Mutating an antibody Fv against a response regulator receiver domain

The chemical problem at this site is how to cover a broad, largely nonpolar surface without stranding the polar groups scattered across it. The target is a response regulator receiver domain-containing protein from Bacillales. Its helices and strands present aliphatic and aromatic side chains, mixed with charged residues, tyrosine hydroxyls and backbone groups that need either water or a hydrogen-bonding partner.

Target sequence: MEKIKVMLVDDNRELLDLMEEYFEDQSDLEVVGKAYNGNECIDFLNETIPDVLVLDIIMPHMDGLAVLSKIKENSKTKSVQVIMLTAFGQEDVTKKAVDLGASYFILKVSVK

Starting Fv: VH: QVQLQQSGAELAKPGASVNLSCKASGYNFLLYLIHWVKQRPGQGLEWIGYIFPYDGGASYNQQFKDKATLTADKSSSTAYMQLSRLTYEDSSVYYCARYNRFVPLLKNPDRVWGTGTTVTVSS VL: DVLMTQIPLSLPVSLGDQASISCRSSQNHLSSILAKFLEWYLQKPGQSPKLLIYKLSDRESGVPDRFSGSGSGTDFTLKISRVEAEDLGVYYCFQIFLGHGTFGSGTKLEIK

Co-folded model of the target and the binder:
């Protein structure tokens, strides 16, 4: 049985390492990549298409909404399920993510 | 074995404060939210809020914003809830619960509840 | 604020009956996404709540298949196809999204 391929995207390296550690213990999931900004994420997607992308909404340079938009505009990646990491107080950007095609949301942290 | 061990019963007077603890063991304390829930005798469940121990960030039900303060100590893997300015209506059982925020992605919610701490406010 | 209204408040049954419990959320913004965060709990006297259903319709490990969750938008239903004595207690729906959680008022499942 093929594992669900998950990619993790967040500029917080320590948080991504913790998430990867958690997911490594799951028998039905495989972390196939990590990216620490939007540009790295897009570069990875040019090479490998995951089943699920866990994507921080707020990142420096190319934020998560920009990444989500690019993913859903590209025929090779638009079927990727995108789960956004959101925080308290980010309701406006969360609504935009829904409009752009985000599949689910996971609470990241409190407001920065 | 994953456990949330809650502190013992509290007896307090109106106007005082109490500090309830919820000690986590058997898992990575930093990965999961800790939710707090109130239940008055013979009544339903009320969500108080949660804390994310990784960064200490917390979110509160508006009704409890001026009543409860949530903190976490990473070194002892313990979440705390302070209840301030106690009234008779704060007499309740208080639960902590581990919440896996990744449930939308996962097939296993990994939910664990503490056994509750009874707080009695009386003069 | 968001309200979760449960109907009925008390549900007397005979063992072997089918039971149906309804839950309605007052929040209709993003309702298609919010349904994915709907959970059902059972609480027996003197015990902590026990998760039965998460993600609207997924059963927790060890929960019998006589329990089923369904719904759409703001209206949710828990069904028990054949009530057994171990099923008696108080049922709660629960929804959490964007740092806000709300329990339903509760439904007591009890013997006629």
């Amino acid at each position: 049985m093929e594992k669900i391929k998950v990619m993790l995207v967040d500029d917080n390296r320590e948080l991504l390492d913790l998430m990867e550690e958690y997911f490594e213990d799951q028998s039905d999931l495989e972390v196939v990549g990590k990216a620490y900004n939007g540009n790295e994420c897009i570069d990875f997607l040019n090479e490998t298409i995951p089943d699920v992308l866990v994507l921080d909404i707020i990142m420096p340079h190319m934020d998560g909404l920009a990444v989500l938009s690019k993913i859903k505009e590209n025929s090779k990646t638009k079927s990727v399920q995108v789960i956004m990491l959101t925080a308290f107080g980010q309701e406006d950007v969360t609504k935009k993510a829904v409009d752009l095609g985000a599949s689910y949301f996971i609470l990241k942290v409190s407001v920065k | 074995q994953v456990q949330l061990q809650q502190s013992g019963a509290e007896l307090a007077k109106p106007g005082a404060s109490v500090n309830l603890s919820c000690k986590a063991s058997g898992y990575n304390f930093l990965l999961y939210l800790i939710h707090w829930v109130k239940q008055r005798p013979g009544q339903g469940l009320e969500w108080i809020g949660y804390i994310f121990p990784y960064d200490g960030g917390a979110s509160y039900n508006q009704q409890f914003k001026d009543k409860a303060t949530l903190t976490a100590d990473k070194s002892s893997s313990t979440a705390y809830m302070q209840l301030s300015r106690l009234t008779y209506e704060d007499s309740s059982v208080y639960y902590c619960a581990r919440y896996n925020r990744f449930v939308p992605l996962l097939k296993n919610p990994d939910r664990v509840w503490g056994t509750g701490t009874t707080v009695t406010v009386s003069s | 604020d968001v309200l979760m209204t449960q109907i009925p408040l008390s549900l007397p049954v005979s063992l072997g009956d089918q039971a149906s419990i309804s839950c309605r959320s007052s929040q209709n913004h993003l309702s298609s996404i919010l349904a994915k965060f709907l959970e059902w709990y059972l609480q027996k006297p003197g015990q902590s709540p026990k998760l039965l259903i998460y993600k609207l319709s997924d059963r927790e490990s060890g929960v019998p298949d006589r329990f089923s969750g369904s719904g759409s938008g703001t209206d949710f239903t828990l069904k028990i196809s054949r009530v057994e004595a171990e099923d008696l207690g108080v049922y709660y729906c629960f929804q959490i999204f964007l740092g806000h959680g709300t329990f339903g008022s509760g439904t007591k499942l009890e013997i006629k």

Every structure and binding outcome here is a computed prediction, and none has been measured. Numbering is sequential along each chain and follows no antibody scheme. Binder residues carry VH or VL, and residues without a chain label belong to the target. Each mutant is made from the template, the best design so far, and compared with it.

1. Once VH Leu31Glu is introduced, the Fv is predicted to bind the target far more loosely. In the template this CDR-H1 leucine lies against the target's helical residues Leu18 and Tyr22, whereas the mutant cannot be placed on the target with confidence. The likely cost is stripping water from a carboxylate that has no countercharge in this patch. The leucine stays.

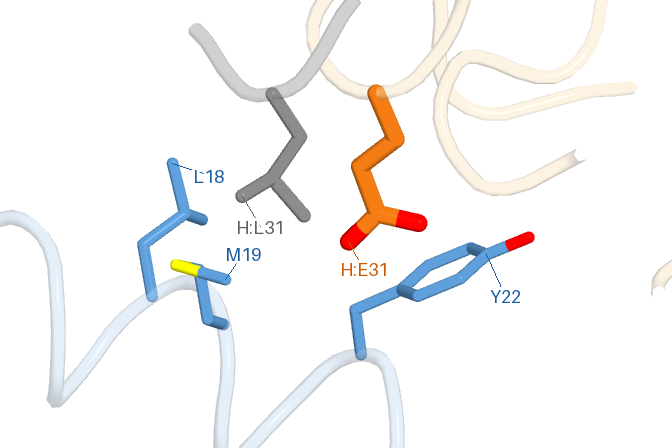
VH Leu31Glu, with the old side chain in gray, the new one in orange, and target Leu18, Met19 and Tyr22 in blue. Dashes in these pictures mark polar contacts in a single prediction; the description keeps to bonds found in a majority of the models.

2. With VH Leu31Glu/VL His29Glu, predicted engagement with the target falls sharply. VL His29, in CDR-L1, has no consistent contact to lose, while VH Leu31 again gives up its place on Leu18 and Tyr22, and no reliable complex emerges. The VH mutation is enough to account for this, so we learn little about VL position 29. Neither mutation is kept.

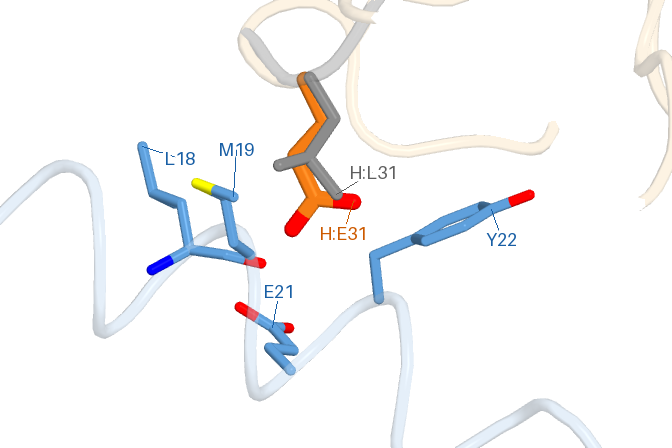
VH Leu31Glu, superposed on the template's pose, with target Leu18, Met19, Glu21 and Tyr22.

3. The computed consequence of VH Leu105Ile/VL Ile33Met is roughly preserved binding. In CDR-H3, isoleucine reaches the same hydrophobic cluster as leucine: Phe23, Val52 and Ile83. In CDR-L1, methionine keeps Phe105 but loses Val98. Nearby, VL His29 gains Glu91 and VL Phe97 loses Thr94. These nonpolar exchanges appear tolerable together, but with no clear gain the template is unchanged.

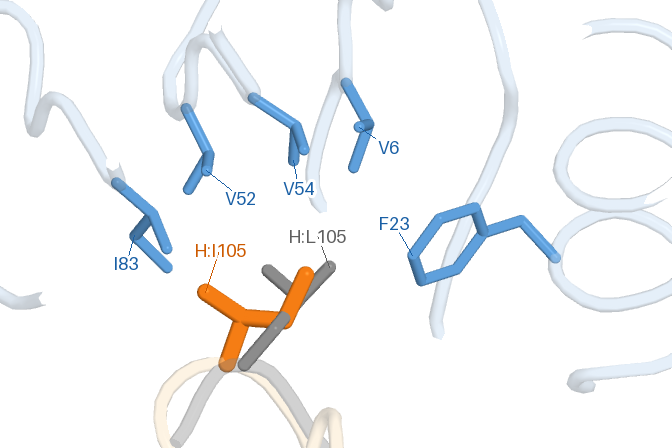
VH Leu105Ile among target Val6, Phe23, Val52, Val54 and Ile83.

4. According to the structural model, VH Ala58Trp/VH Asn100Phe greatly decreases binding. VH Ala58 only grazes Ser110 in the template, while VH Asn100 hydrogen-bonds to Tyr22. Phenylalanine cannot supply that side-chain bond, and both replacements add considerable bulk. With no trustworthy pose for the mutant, lost hydrogen bonding and crowding at either position all remain possible causes. Both mutations are dropped.

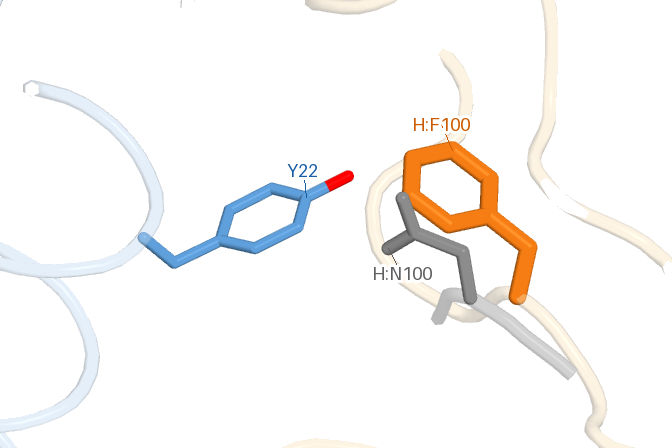
VH Asn100Phe beside target Tyr22.

5. VH Tyr32Trp/VH Arg101Ser is expected to leave the Fv much less able to bind. In the template, VH Tyr32 rests on Tyr22, and VH Arg101 lies along Ile106 and hydrogen-bonds to the backbone of Leu107. The mutant has no well-defined placement. Serine is probably too short to replace the arginine, and an indole may fit poorly against Tyr22, but the effects cannot be separated. The template stands.

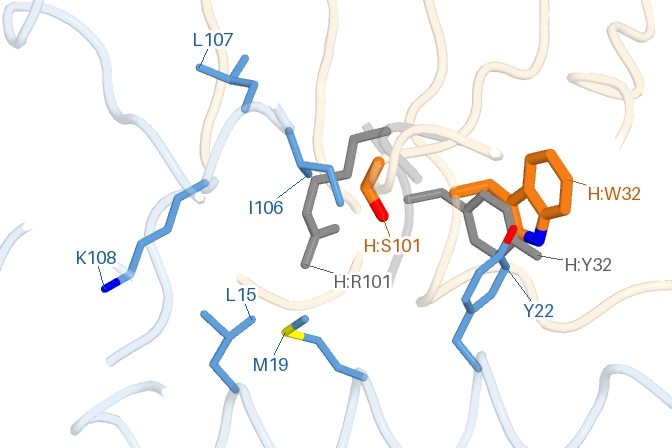
VH Tyr32Trp/VH Arg101Ser with target Leu15, Met19, Tyr22, Ile106, Leu107 and Lys108.

6. Once VH Phe52Tyr is introduced, the Fv is predicted to bind far more tightly. This CDR-H2 ring sits against Val109 before and after, and the added hydroxyl makes no identified hydrogen bond to the target. The changes lie elsewhere: VH Asp55 gains Ser110 and VL Leu30 gains Thr94, while VH Arg101 loses Ile106 and VL Leu98 loses Glu91. The Fv may settle a little differently, but these contacts do not explain so large a gain. This mutant becomes the template.

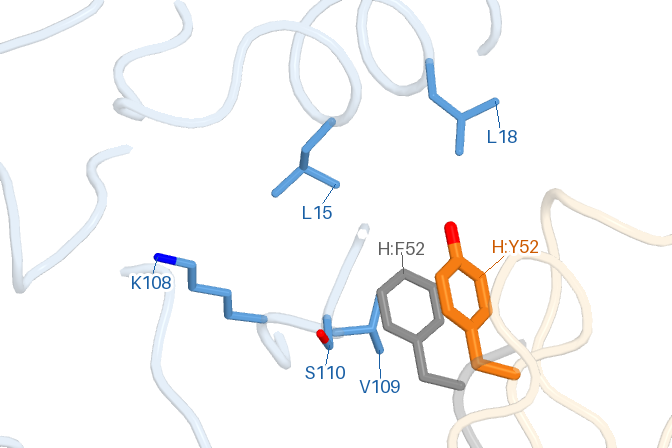
VH Phe52Tyr near target Leu15, Leu18, Lys108, Val109 and Ser110.

7. With VH Tyr52Phe/VL Phe37Tyr, predicted engagement intensifies. The restored VH Phe52 touches Leu18 as well as Val109. In CDR-L1, VL Phe37 lies against Tyr104 and Phe105; the tyrosine keeps Tyr104 and hydrogen-bonds to the Phe105 backbone. VH Arg101 also regains Ile106, and VL Leu98 picks up Phe105 and Ile106. Because the VH mutation is a reversion, this Fv differs from the starting one only by VL Phe37Tyr, which therefore earns the credit for the gain over the start, plausibly by satisfying a backbone group on the target strand. Tyrosine at both positions is untested. This mutant is the new template.

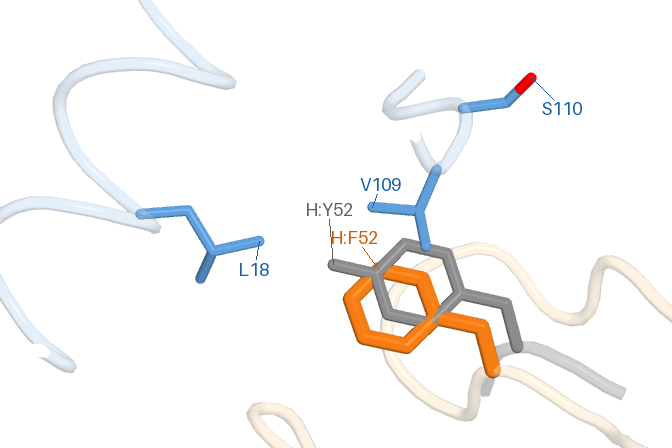
VH Tyr52Phe with target Leu18, Val109 and Ser110.

8. The computed consequence of VH Leu33Phe/VL Leu30Phe is greatly weakened binding. VH Leu33 just brushes Leu107 and Val109, and its replacement makes fuller contact with Leu107. VL Phe30 retains the leucine's contacts with Glu91, Thr94 and Lys95 and adds Val98, while VH Leu106 gains Gln26. However, VH Phe52 loses Leu18, VH Arg101 loses Val109 and VL His29 loses Glu91. The larger rings may gain local contact by displacing their neighbours. Both leucines are retained.

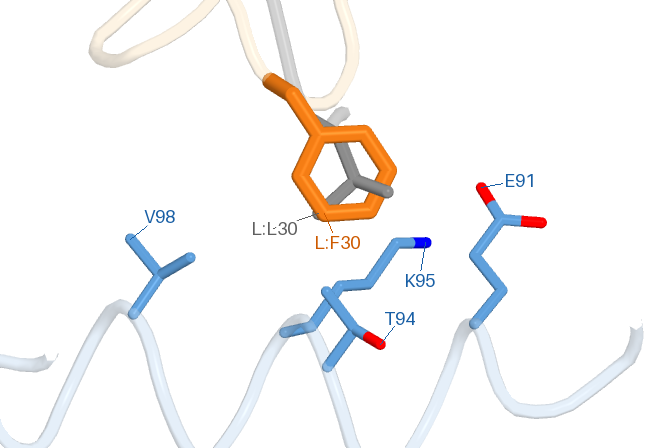
VL Leu30Phe alongside target Glu91, Thr94, Lys95 and Val98.

9. According to the model, VL Phe97Met sharply decreases binding. The CDR-L3 phenylalanine sits against Thr94 and Phe105, whereas methionine finds no stable partner. VH Pro104 loses Ile106, VL Leu30 loses Glu91 and VL Leu98 loses Thr86, although VH Leu106 gains Tyr22, Gln26 and Leu29. As this is a single mutation, the attribution is clear, and the likely reason is that a rigid, flat ring supports this part of the interface better than a flexible thioether. The phenylalanine stays.

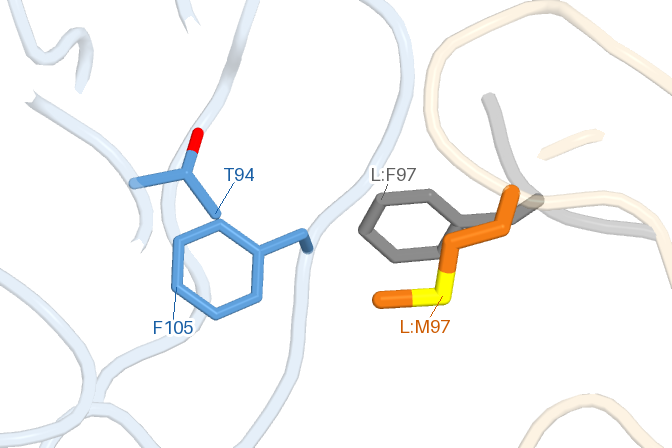
VL Phe97Met with target Thr94 and Phe105.

10. VH Leu33Pro/VL His100Tyr is expected to leave the Fv far less able to bind. Proline loses the leucine's light touch on Leu107 and Val109, while the CDR-L3 tyrosine meets Phe88 as the histidine does. VH Phe52, VH Tyr54 and VH Arg101 lose packing against Leu18, Glu14 and Val109, respectively, and VH Leu106 gains Tyr22 and Gln26. Proline removes a backbone NH and could distort the neighbouring VH loops, though the tyrosine may also contribute. Neither is carried forward.

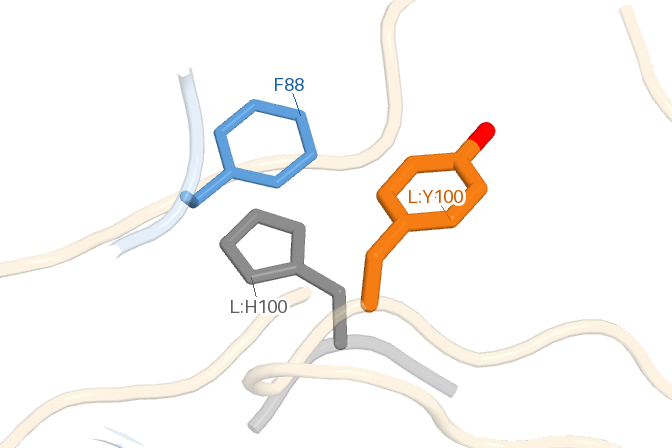
VL His100Tyr next to target Phe88.

11. Once VH Tyr54Leu/VH Phe102His is introduced, the modelled Fv binds much more loosely. VH Tyr54 hydrogen-bonds to Glu14 and lies against Glu14, Leu18 and Val111; leucine keeps only Leu18. In CDR-H3, histidine retains Tyr22, Phe23 and Ile106 but loses Met19. VH Leu31 also slips off Leu18, VH Arg101 off Ile106 and VL Leu30 off Glu91. Either the missing hydrogen bond or a polar imidazole in a greasy pocket could be responsible. The template is unchanged.

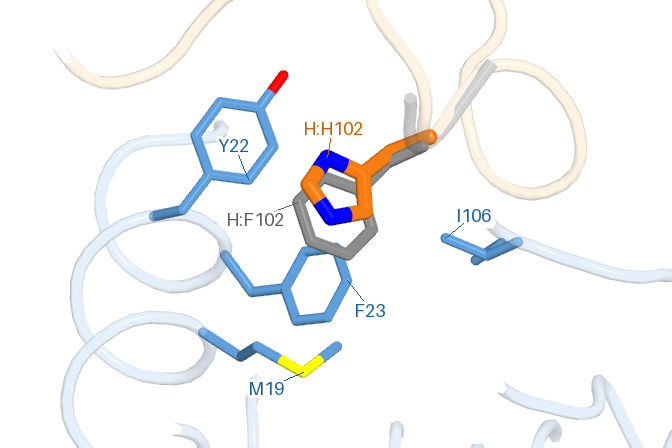
VH Phe102His among target Met19, Tyr22, Phe23 and Ile106.

12. With VL Ile33Pro, predicted engagement fades steeply. Proline still touches Val98 and Phe105, so its own contacts do not explain the result. Within CDR-L1, however, VL His29 loses Glu91 and VL Tyr37 loses Tyr104, while across the interface VH Leu106 again gains Tyr22 and Gln26. Since methionine is tolerated here in mutant 3, proline's constraint on the loop backbone is a reasonable suspect. The isoleucine is kept.

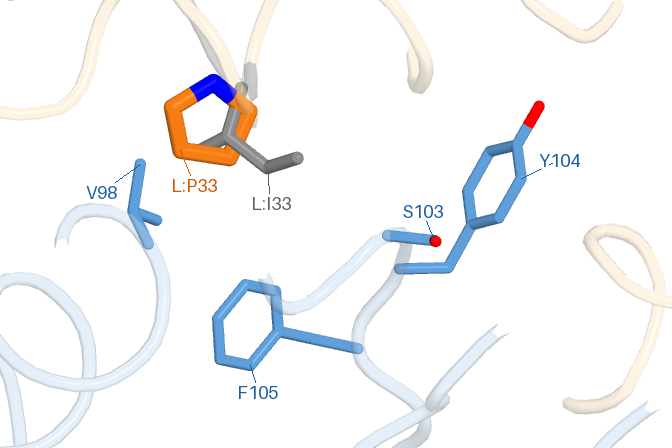
VL Ile33Pro with target Val98, Ser103, Tyr104 and Phe105.

13. The computed consequence of VH Asp55Lys/VH Asn100Thr is strengthened binding. The CDR-H2 aspartate only skims Ser110, Val111 and Lys112, whereas lysine settles against Val111, presumably through its methylene chain. Threonine preserves both the hydrogen bond and the packing that asparagine makes with Tyr22. That is consistent with mutant 4 in suggesting a small polar residue at VH position 100, although neither mutation here can be credited alone. Both enter the template.

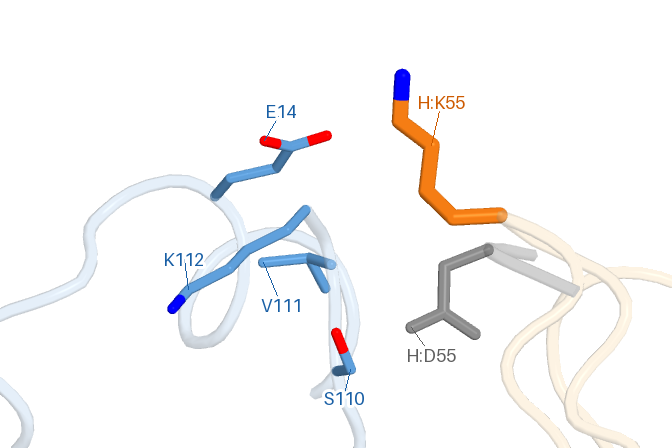
VH Asp55Lys near target Glu14, Ser110, Val111 and Lys112.

14. According to the model, VH Tyr50Phe/VL Leu98Tyr greatly decreases binding. VH Tyr50 rests on Leu107 in the template, and VL Leu98 is surrounded by Thr86, Phe88, Phe105, Ile106 and Leu107. The mutant yields no dependable pose. Tyrosine may be too large or polar for the leucine's niche, but a role for the lost VH hydroxyl cannot be excluded. Neither mutation is retained.

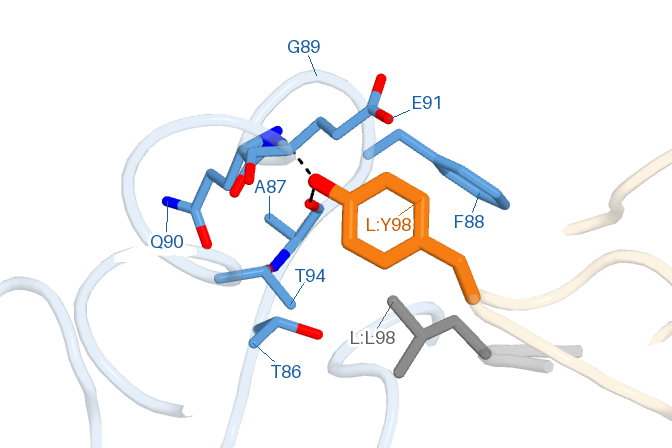
VL Leu98Tyr with target Thr86, Ala87, Phe88, Glu91 and Thr94.

The best design overall is mutant 13, which carries VH Asp55Lys/VH Asn100Thr/VL Phe37Tyr and is predicted to bind far better than the starting Fv, with a confidently modelled interface.

Final Fv: VH: QVQLQQSGAELAKPGASVNLSCKASGYNFLLYLIHWVKQRPGQGLEWIGYIFPYKGGASYNQQFKDKATLTADKSSSTAYMQLSRLTYEDSSVYYCARYTRFVPLLKNPDRVWGTGTTVTVSS VL: DVLMTQIPLSLPVSLGDQASISCRSSQNHLSSILAKYLEWYLQKPGQSPKLLIYKLSDRESGVPDRFSGSGSGTDFTLKISRVEAEDLGVYYCFQIFLGHGTFGSGTKLEIK

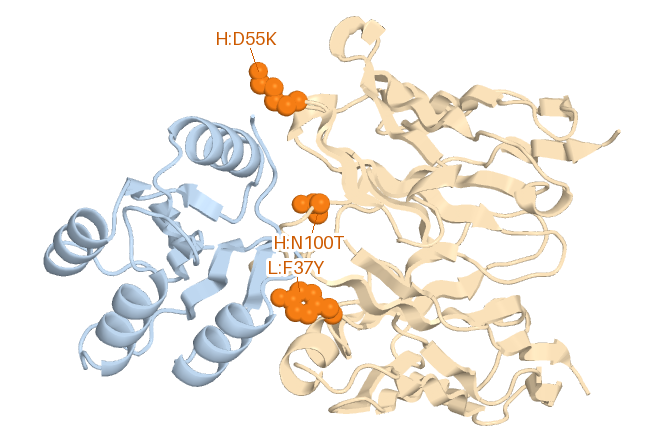
The whole final complex, with the target in pale blue, the Fv in pale orange, and side chains that differ from the start as orange spheres.

Against this target, the predictions favor a closely fitted nonpolar surface. VH Leu31, VH Tyr32 and VH Phe102 cover the helix around Tyr22, and leucine or isoleucine at VH 105 meets Phe23, Val52 and Ile83. An aromatic ring at VH 52 covers Val109, while VL Ile33, VL Phe97 and VL Leu98 gather around Phe105, with direct support for the ring at VL 97.

They also favor well-placed hydrogen bonds, most clearly from VL Tyr37 to the Phe105 backbone. With less certainty, because these positions change only in pairs, they favor VH Arg101 at the Leu107 backbone, VH Tyr54 at Glu14, and threonine at VH 100 bonding to Tyr22, accompanied by VH Lys55 against Val111.

They disfavor a carboxylate at VH 31, proline at VL 33 and methionine at VL 97, and they suggest caution with extra bulk at VH 33, VH 100, VL 30 and VL 98. A new local contact appears to be worth little if the surrounding loops lose their fit.